The target was a nucleotide-binding universal stress protein of the UspA family from Actinomycetes, possibly a single domain of it. The site was a mostly helical surface, bordered by loops and the end of the chain.

Target sequence: MSVVVGYVPDATGLLAVRQAAQEATWRGTDVVIVNVIGASGYTTPTAADEQHMDSVAALLADGGVAHTVRTVGAEEGVRPAEAILQIADEVSADLIVVGIKRRSAVAKAVLGSTAQRVLTGAVCPVLAVRSDD

The binder was a nanobody (VHH) that started as: QVQLQESGGGLVQPGGSLRLSCAASGFNFDEYFISWVRQAPGEGREWVSSIILIAGFTYYADSVKGRFTIARDNVKNTLYLLMDSLKSDDTAVYYCARSLTFSSGLEYDYWGQGTQVTVSS

A model of the two together, with the target as the first chain:
Amino acid sequence: MSVVVGYVPDATGLLAVRQAAQEATWRGTDVVIVNVIGASGYTTPTAADEQHMDSVAALLADGGVAHTVRTVGAEEGVRPAEAILQIADEVSADLIVVGIKRRSAVAKAVLGSTAQRVLTGAVCPVLAVRSDD
Amino acid sequence: QVQLQESGGGLVQPGGSLRLSCAASGFNFDEYFISWVRQAPGEGREWVSSIILIAGFTYYADSVKGRFTIARDNVKNTLYLLMDSLKSDDTAVYYCARSLTFSSGLEYDYWGQGTQVTVSS
């Protein structure tokens, strides 16, 4: 059984991976990172993109956490939430971790469509991670 | 009123050093990628370095690794680019730019006005 994290390359995604590593440590499990590439276009990975993914891996390595990266692109026609939920089912996830954004002008969390779909479709607990101000 | 203001550019000899500053205001500094981008005369813009403060990661283009260091001032909303072992092809206008997501493809939502660095004998 695994902790599954939905990843985007922003501050909340990095914090979500960090939290997923901690949860996996407490549970004695691995982490599955679902990396969903934007659906509107194809881009060729650059050396900088590889460097960024190395930072994601480093968050898990710091905790001694085994991990797998599952990348889903526009070619597969799968929406981010569906990919997260499908992979969580495949690995019998104990927990799904997702990031959410706190709006700076109003101290409230805003759920994007992916987070809303994950919350309503998940059969395991979902942990939402937001950045502090 | 997001503001990014670069400073610290100037004329320096090859092998010299400079420290650039990016003073930021009007937003939560920790939640964004802040990047240094440069533009040499007659050239396109080239990504140099990025930092994401909330997670503590730094990123460098291959052309500057080992020579440049991006760092923060712990007290101020200010980032530095420490440039050592400068070469003539480091001559450019250096911009500080902000993005919500990691981008080496120059997809930034706010840019500073730039500071000129000239490396010449």

All effects on binding described here were estimated from computed structures, and neither the structures nor the effects were checked by experiment. Numbering runs sequentially along each chain and follows no antibody scheme.

In the starting model, the binder's CDR2 lay across two helical stretches of the target, Ala11 to Arg18 and Ala48 to Leu59. CDR3 reached target Pro9, Thr46, Ala48 and His52, while CDR1 met target Asp10, His52, Ser131 and Asp133. Each step was made on, and compared with, the best design up to that point, which I call the parent.

## Step 1: I54E

Binder Ile54, in CDR2, rested against target Ala11 and Leu15. With I54E in place, predicted binding was weaker than for the parent, so Ile54 stayed. The variant could not be placed reliably on the target, but a plausible explanation is the cost of putting a charge against two nonpolar side chains.

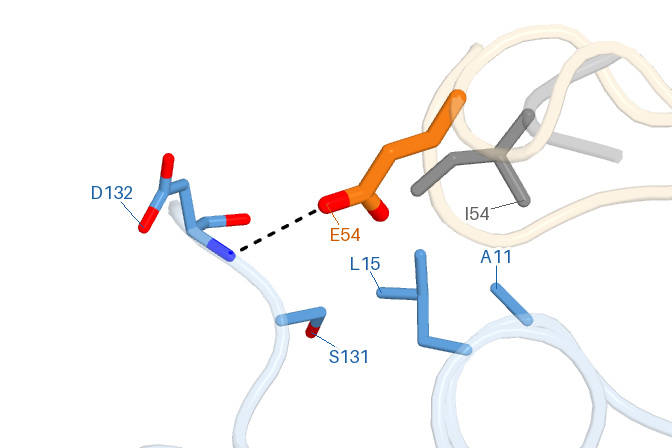
I54E, with the old side chain in gray, the new one in orange, and target Ala11, Leu15, Ser131 and Asp132 in blue. These views use one predicted model apiece and draw its polar contacts as dashes; only those that persist from model to model count as bonds in the text.

## Step 2: A55F

Binder Ala55, also in CDR2, touched target Leu14 and made a backbone hydrogen bond to target Arg18. From what the model said, A55F likely enhanced binding, and this variant became the parent.

The ring lay against target Leu14, Leu15, Arg18 and Leu59. Covering this largely hydrophobic patch probably outweighed the loss of the hydrogen bond and of binder Ile54's contact with target Ala11.

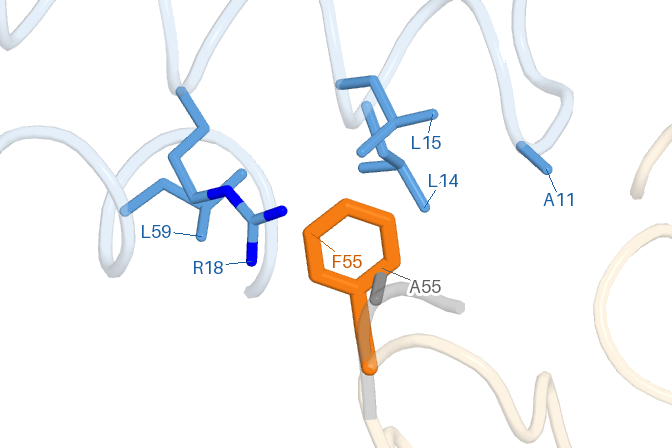
A55F among target Ala11, Leu14, Leu15, Arg18 and Leu59.

## Step 3: I52L

In the parent, CDR2 residue Ile52 sat against target Ala11 and Leu14. The prediction for I52L was a probable wash, and Ile52 was retained. Leucine kept the Ala11 contact but lost Leu14, which suggests some tolerance for different branching in an aliphatic side chain of the same size.

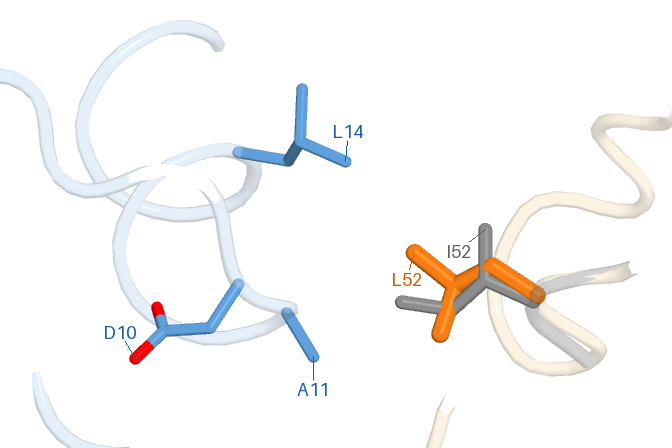
I52L beside target Asp10, Ala11 and Leu14.

## Step 4: N28R

Binder Asn28, in CDR1, only grazed target Asp133. With N28R in place, modelled binding was about the same as for the parent, so the replacement was not kept.

Arginine lay against target Asp133, formed a salt bridge with it and hydrogen-bonded to the backbone of target Asp132. Such contacts may be worth little at a chain end, where mobility and competition from water can offset them.

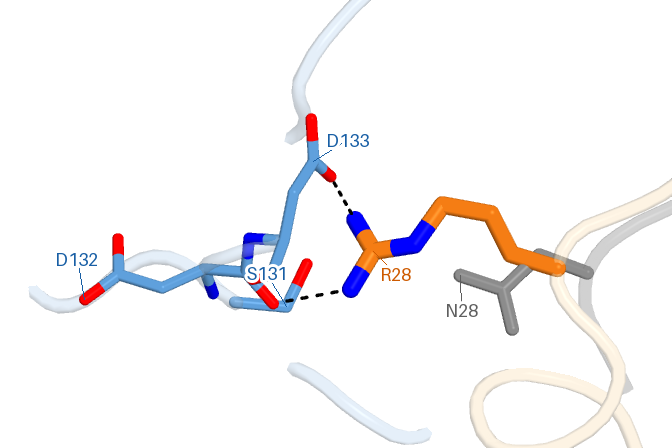
N28R near target Ser131, Asp132 and Asp133.

## Step 5: F102W

Binder Phe102, in CDR3, leaned on target Ala48 and His52 and shared a main-chain hydrogen bond with target Pro9. According to the model, F102W likely strengthened binding, and it was carried forward.

Tryptophan preserved those contacts and added a hydrogen bond to target Asp49. The likely advantage was its indole NH, a donor that phenylalanine's ring lacks.

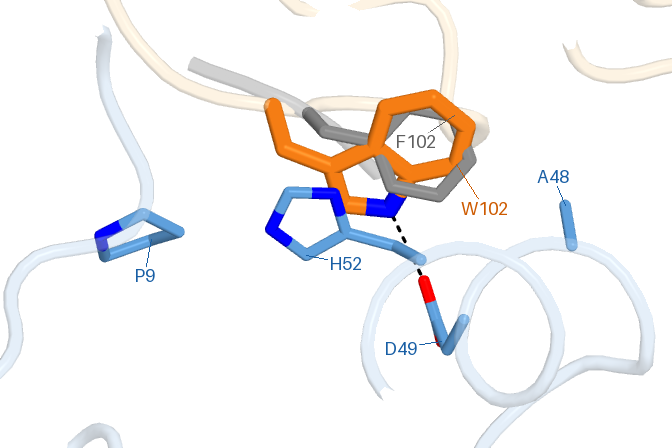
F102W with target Pro9, Ala48, Asp49 and His52.

## Step 6: E31K and F33H

Two CDR1 replacements came together. Binder Glu31 had hydrogen-bonded to target Ser131, and binder Phe33 had rested on target His52. The prediction for E31K with F33H was a probable impairment, and a large one, so both were discarded.

No trustworthy bound arrangement emerged. The charge reversal, the smaller and more polar ring, or both could have been responsible.

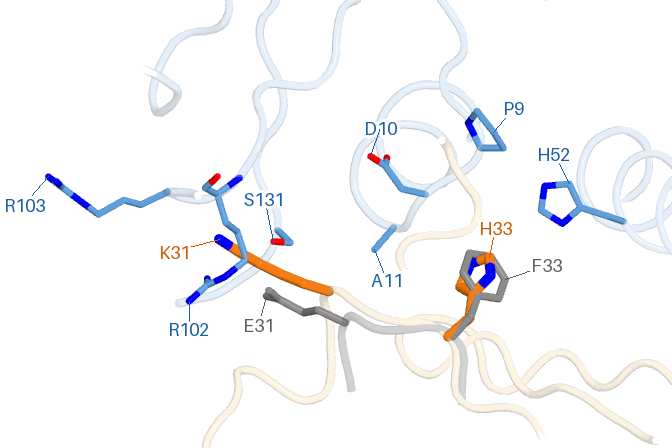
E31K and F33H laid onto the parent's pose, with target Pro9, Asp10, Ala11, His52, Arg102, Arg103 and Ser131.

## Step 7: Y59S

Binder Tyr59, in CDR2, lay along target Gln51, His52 and Ser55, hydrogen-bonding to His52 and Ser55. With Y59S in place, computed binding was weaker, and the parent stood.

Serine still touched Gln51 and His52 and kept the His52 bond, but no longer reached Ser55. Nearby, binder Ile52 traded target Ala11 for His52, and binder Phe57 picked up target Val56. A hydroxyl alone apparently could not replace the ring's surface and reach.

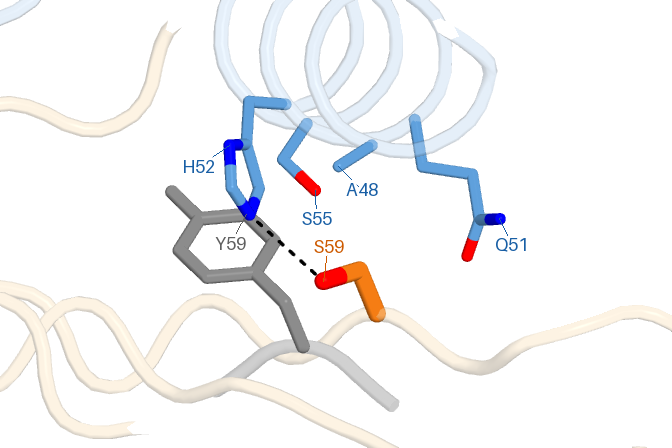
Y59S alongside target Ala48, Gln51, His52 and Ser55.

## Step 8: F33Y

Binder Phe33 had its ring against target His52. The model indicated that F33Y likely enhanced binding, and the variant became the new parent.

Tyrosine kept the ring contact and added a hydrogen bond to His52, while binder Tyr59 lost its own bond to that histidine. Position 33 may have offered better geometry for the bond, though the contacts alone do not explain why the exchange helped.

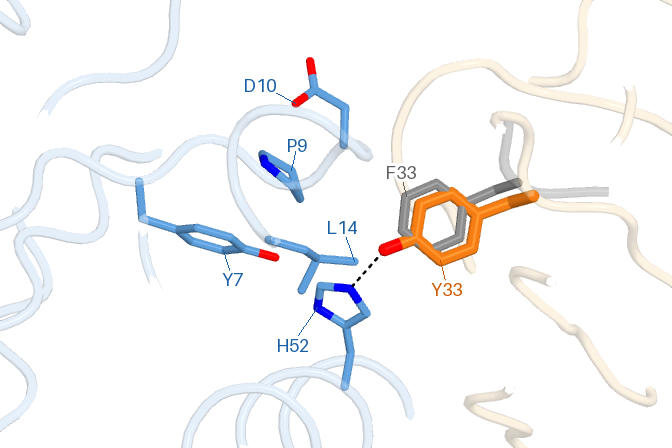
F33Y with target Tyr7, Pro9, Asp10, Leu14 and His52.

## Step 9: T101S

Binder Thr101, in CDR3, made only glancing contact with target Pro9 and Asp10. T101S came out of the model as a probable impairment, so threonine remained.

Serine settled against Pro9, and the contacts gave no clear reason for the decline. Threonine's branched side chain may have helped hold the loop in shape.

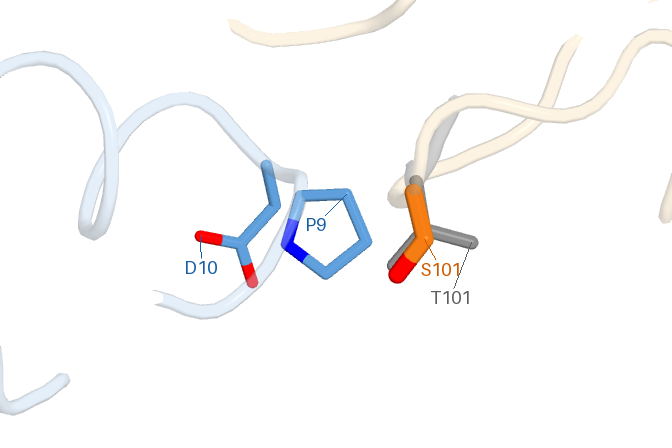
T101S next to target Pro9 and Asp10.

## Step 10: Y59T

Binder Tyr59 still spanned target Gln51, His52 and Ser55, now hydrogen-bonding only to Ser55. With Y59T in place, predicted binding was far weaker than for the parent, and the replacement was dropped.

Threonine touched Gln51 and His52 but lost Ser55 entirely. Elsewhere, binder Ile52 shifted from target Ala11 to His52, binder Phe55 left target Leu59, and binder Ser104 lost its hydrogen bond to target Thr46. Shortening this side chain seems to have disturbed the wider fit.

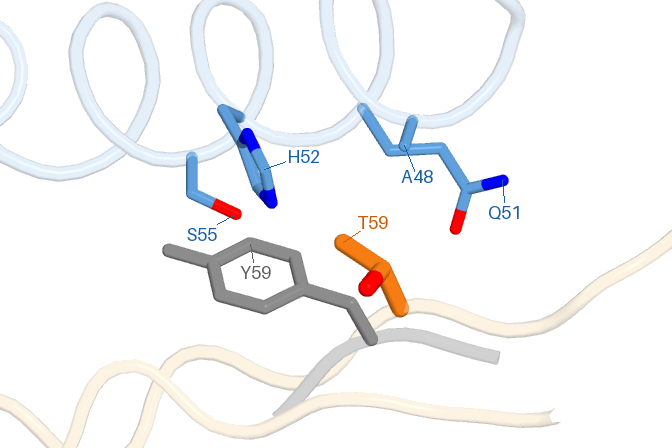
Y59T beside target Ala48, Gln51, His52 and Ser55.

## Step 11: Y59N

The same binder tyrosine, with its contacts to target Gln51, His52 and Ser55, was next changed to asparagine. From what the model said, Y59N likely diminished binding greatly, and Tyr59 stayed.

The modelled complex was too uncertain to read contacts from. As with serine and threonine, a short polar side chain probably could not cover the helix as the ring did.

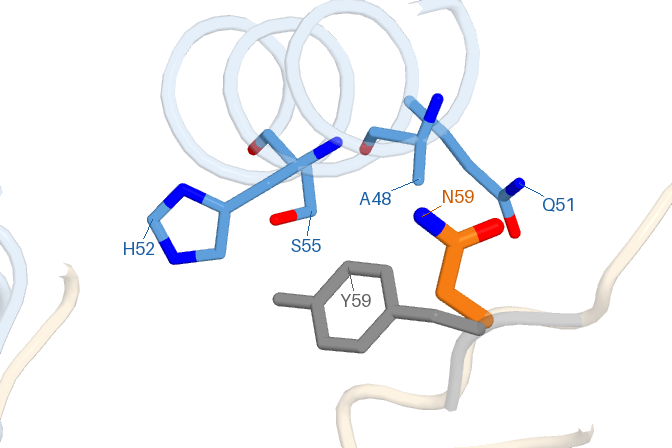
Y59N laid onto the parent's pose, with target Ala48, Gln51, His52 and Ser55.

## Step 12: W102F

Binder Trp102 contacted target Pro9, Ala48 and His52, with hydrogen bonds to the Pro9 backbone and to target Asp49. The prediction for W102F, a reversal of step 5, was a probable impairment, so tryptophan was kept.

Phenylalanine held the backbone bond and the Ala48 and His52 contacts, but gave up the packing against Pro9 and the Asp49 bond. Binder Ser104 also lost a hydrogen bond to Asp49. This supported the idea that the aspartate favors nearby donors.

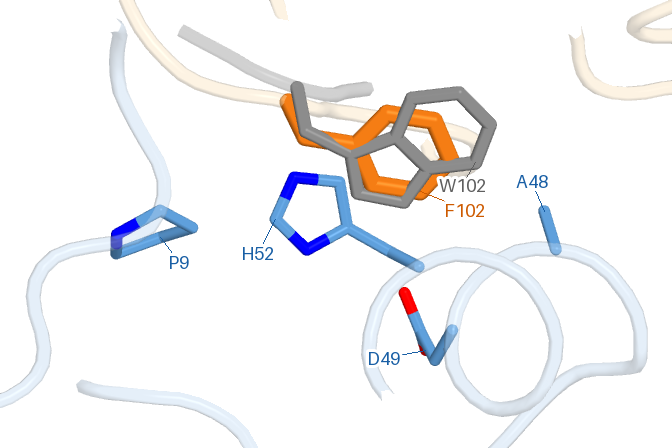
W102F among target Pro9, Ala48, Asp49 and His52.

## Step 13: E31F and L100A

Binder Glu31 by now only brushed target Ala11, Ser131 and Asp133, and binder Leu100, in CDR3, lightly touched target Pro9 and Asp10. With E31F and L100A in place, modelled binding was stronger than for the parent, and both were carried forward.

Phe31 made firm contact with target Ala11, Ser131 and Asp133, while Ala100 skimmed target Pro9, Asp10 and Ala11. Binder Trp102 lost its packing against Pro9, and binder Ser104 its bond to target Thr46. The new ring may have filled a gap, or the alanine may have eased crowding, but neither replacement was tried alone.

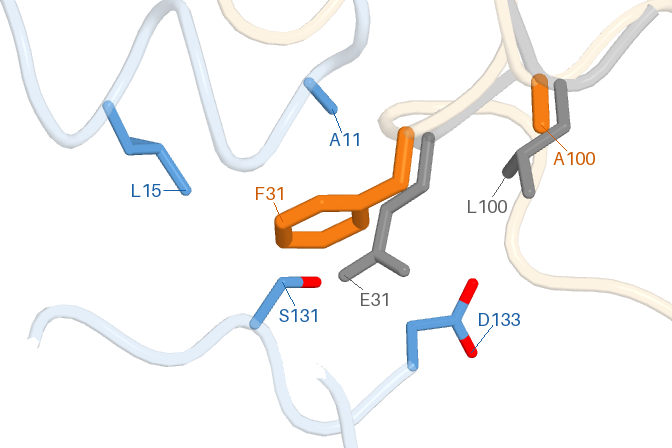
E31F and L100A, with target Ala11, Leu15, Ser131 and Asp133.

## Step 14: N28Y and T58R

Binder Asn28 now rested against target Asp133, and binder Thr58, in CDR2, just reached target Gln51. According to the model, N28Y with T58R likely weakened binding, and neither was kept.

Tyr28 found no consistent contact with the target, and Arg58 remained marginal at Gln51. Losing the Asp133 contact may have contributed, but the two effects could not be separated.

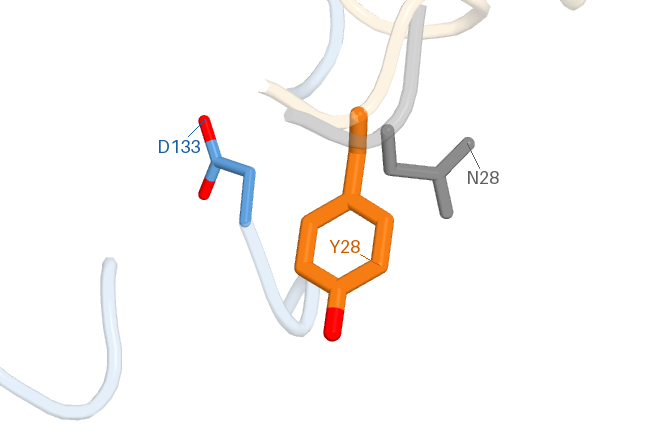
N28Y near target Asp133.

## Step 15: I52W

Binder Ile52 lay against target Ala11 and Leu14. The prediction for I52W was a probable severe impairment, so the parent was unchanged. The model found no dependable pose. Since leucine had been tolerated here, the indole was most likely too bulky for the space.

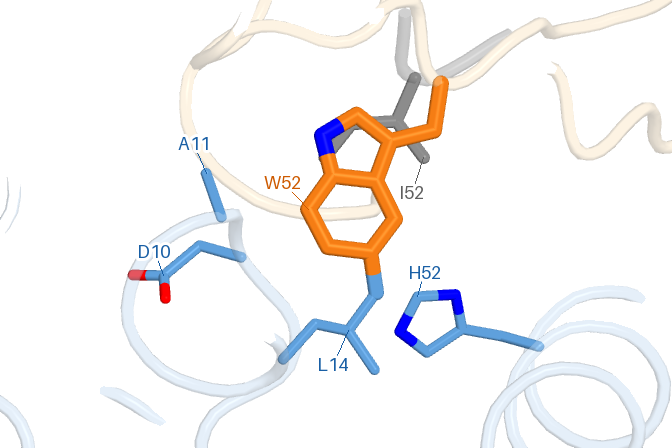
I52W with target Asp10, Ala11, Leu14 and His52.

The best design overall came from step 13 and carried E31F, F33Y, A55F, L100A and F102W. Its predicted binding was far better than that of the starting nanobody, and its interface was modelled with confidence.

Final sequence: QVQLQESGGGLVQPGGSLRLSCAASGFNFDFYYISWVRQAPGEGREWVSSIILIFGFTYYADSVKGRFTIARDNVKNTLYLLMDSLKSDDTAVYYCARSATWSSGLEYDYWGQGTQVTVSS

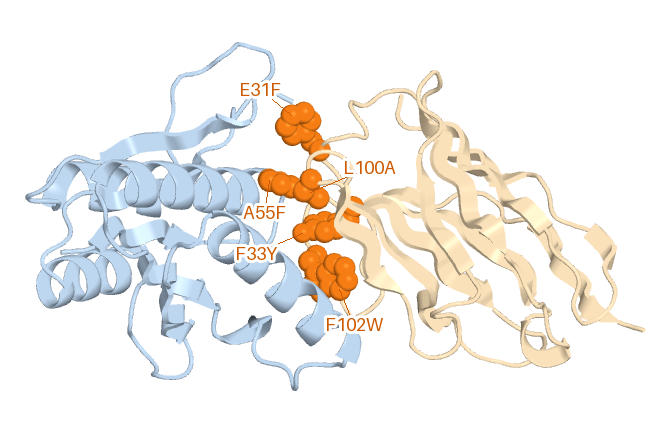
The whole final complex, with the target in pale blue, the binder in pale orange and the side chains that differ from the start as orange spheres.

Against this target, the predictions favored hydrophobic and aromatic coverage of the helices by CDR2. That meant a ring at binder position 55 over target Leu14, Leu15 and Leu59, a nonpolar residue at 54, a medium aliphatic one at 52, and tyrosine at 59 reaching target Ser55. Around target His52 and Asp49, they favored rings that can also hydrogen-bond, namely binder Tyr33 and Trp102. Binder Phe31 and Ala100 were favored as a pair, and threonine was preferred to serine at 101. Binder Trp47, Phe57, Tyr60 and Ser104 also contacted the target but were never varied.

The predictions argued against a negative charge at binder position 54, a bulky ring at 52, short polar residues at 59, and the pairs E31K with F33H and N28Y with T58R. A salt bridge to the target's terminal Asp133 brought no predicted gain.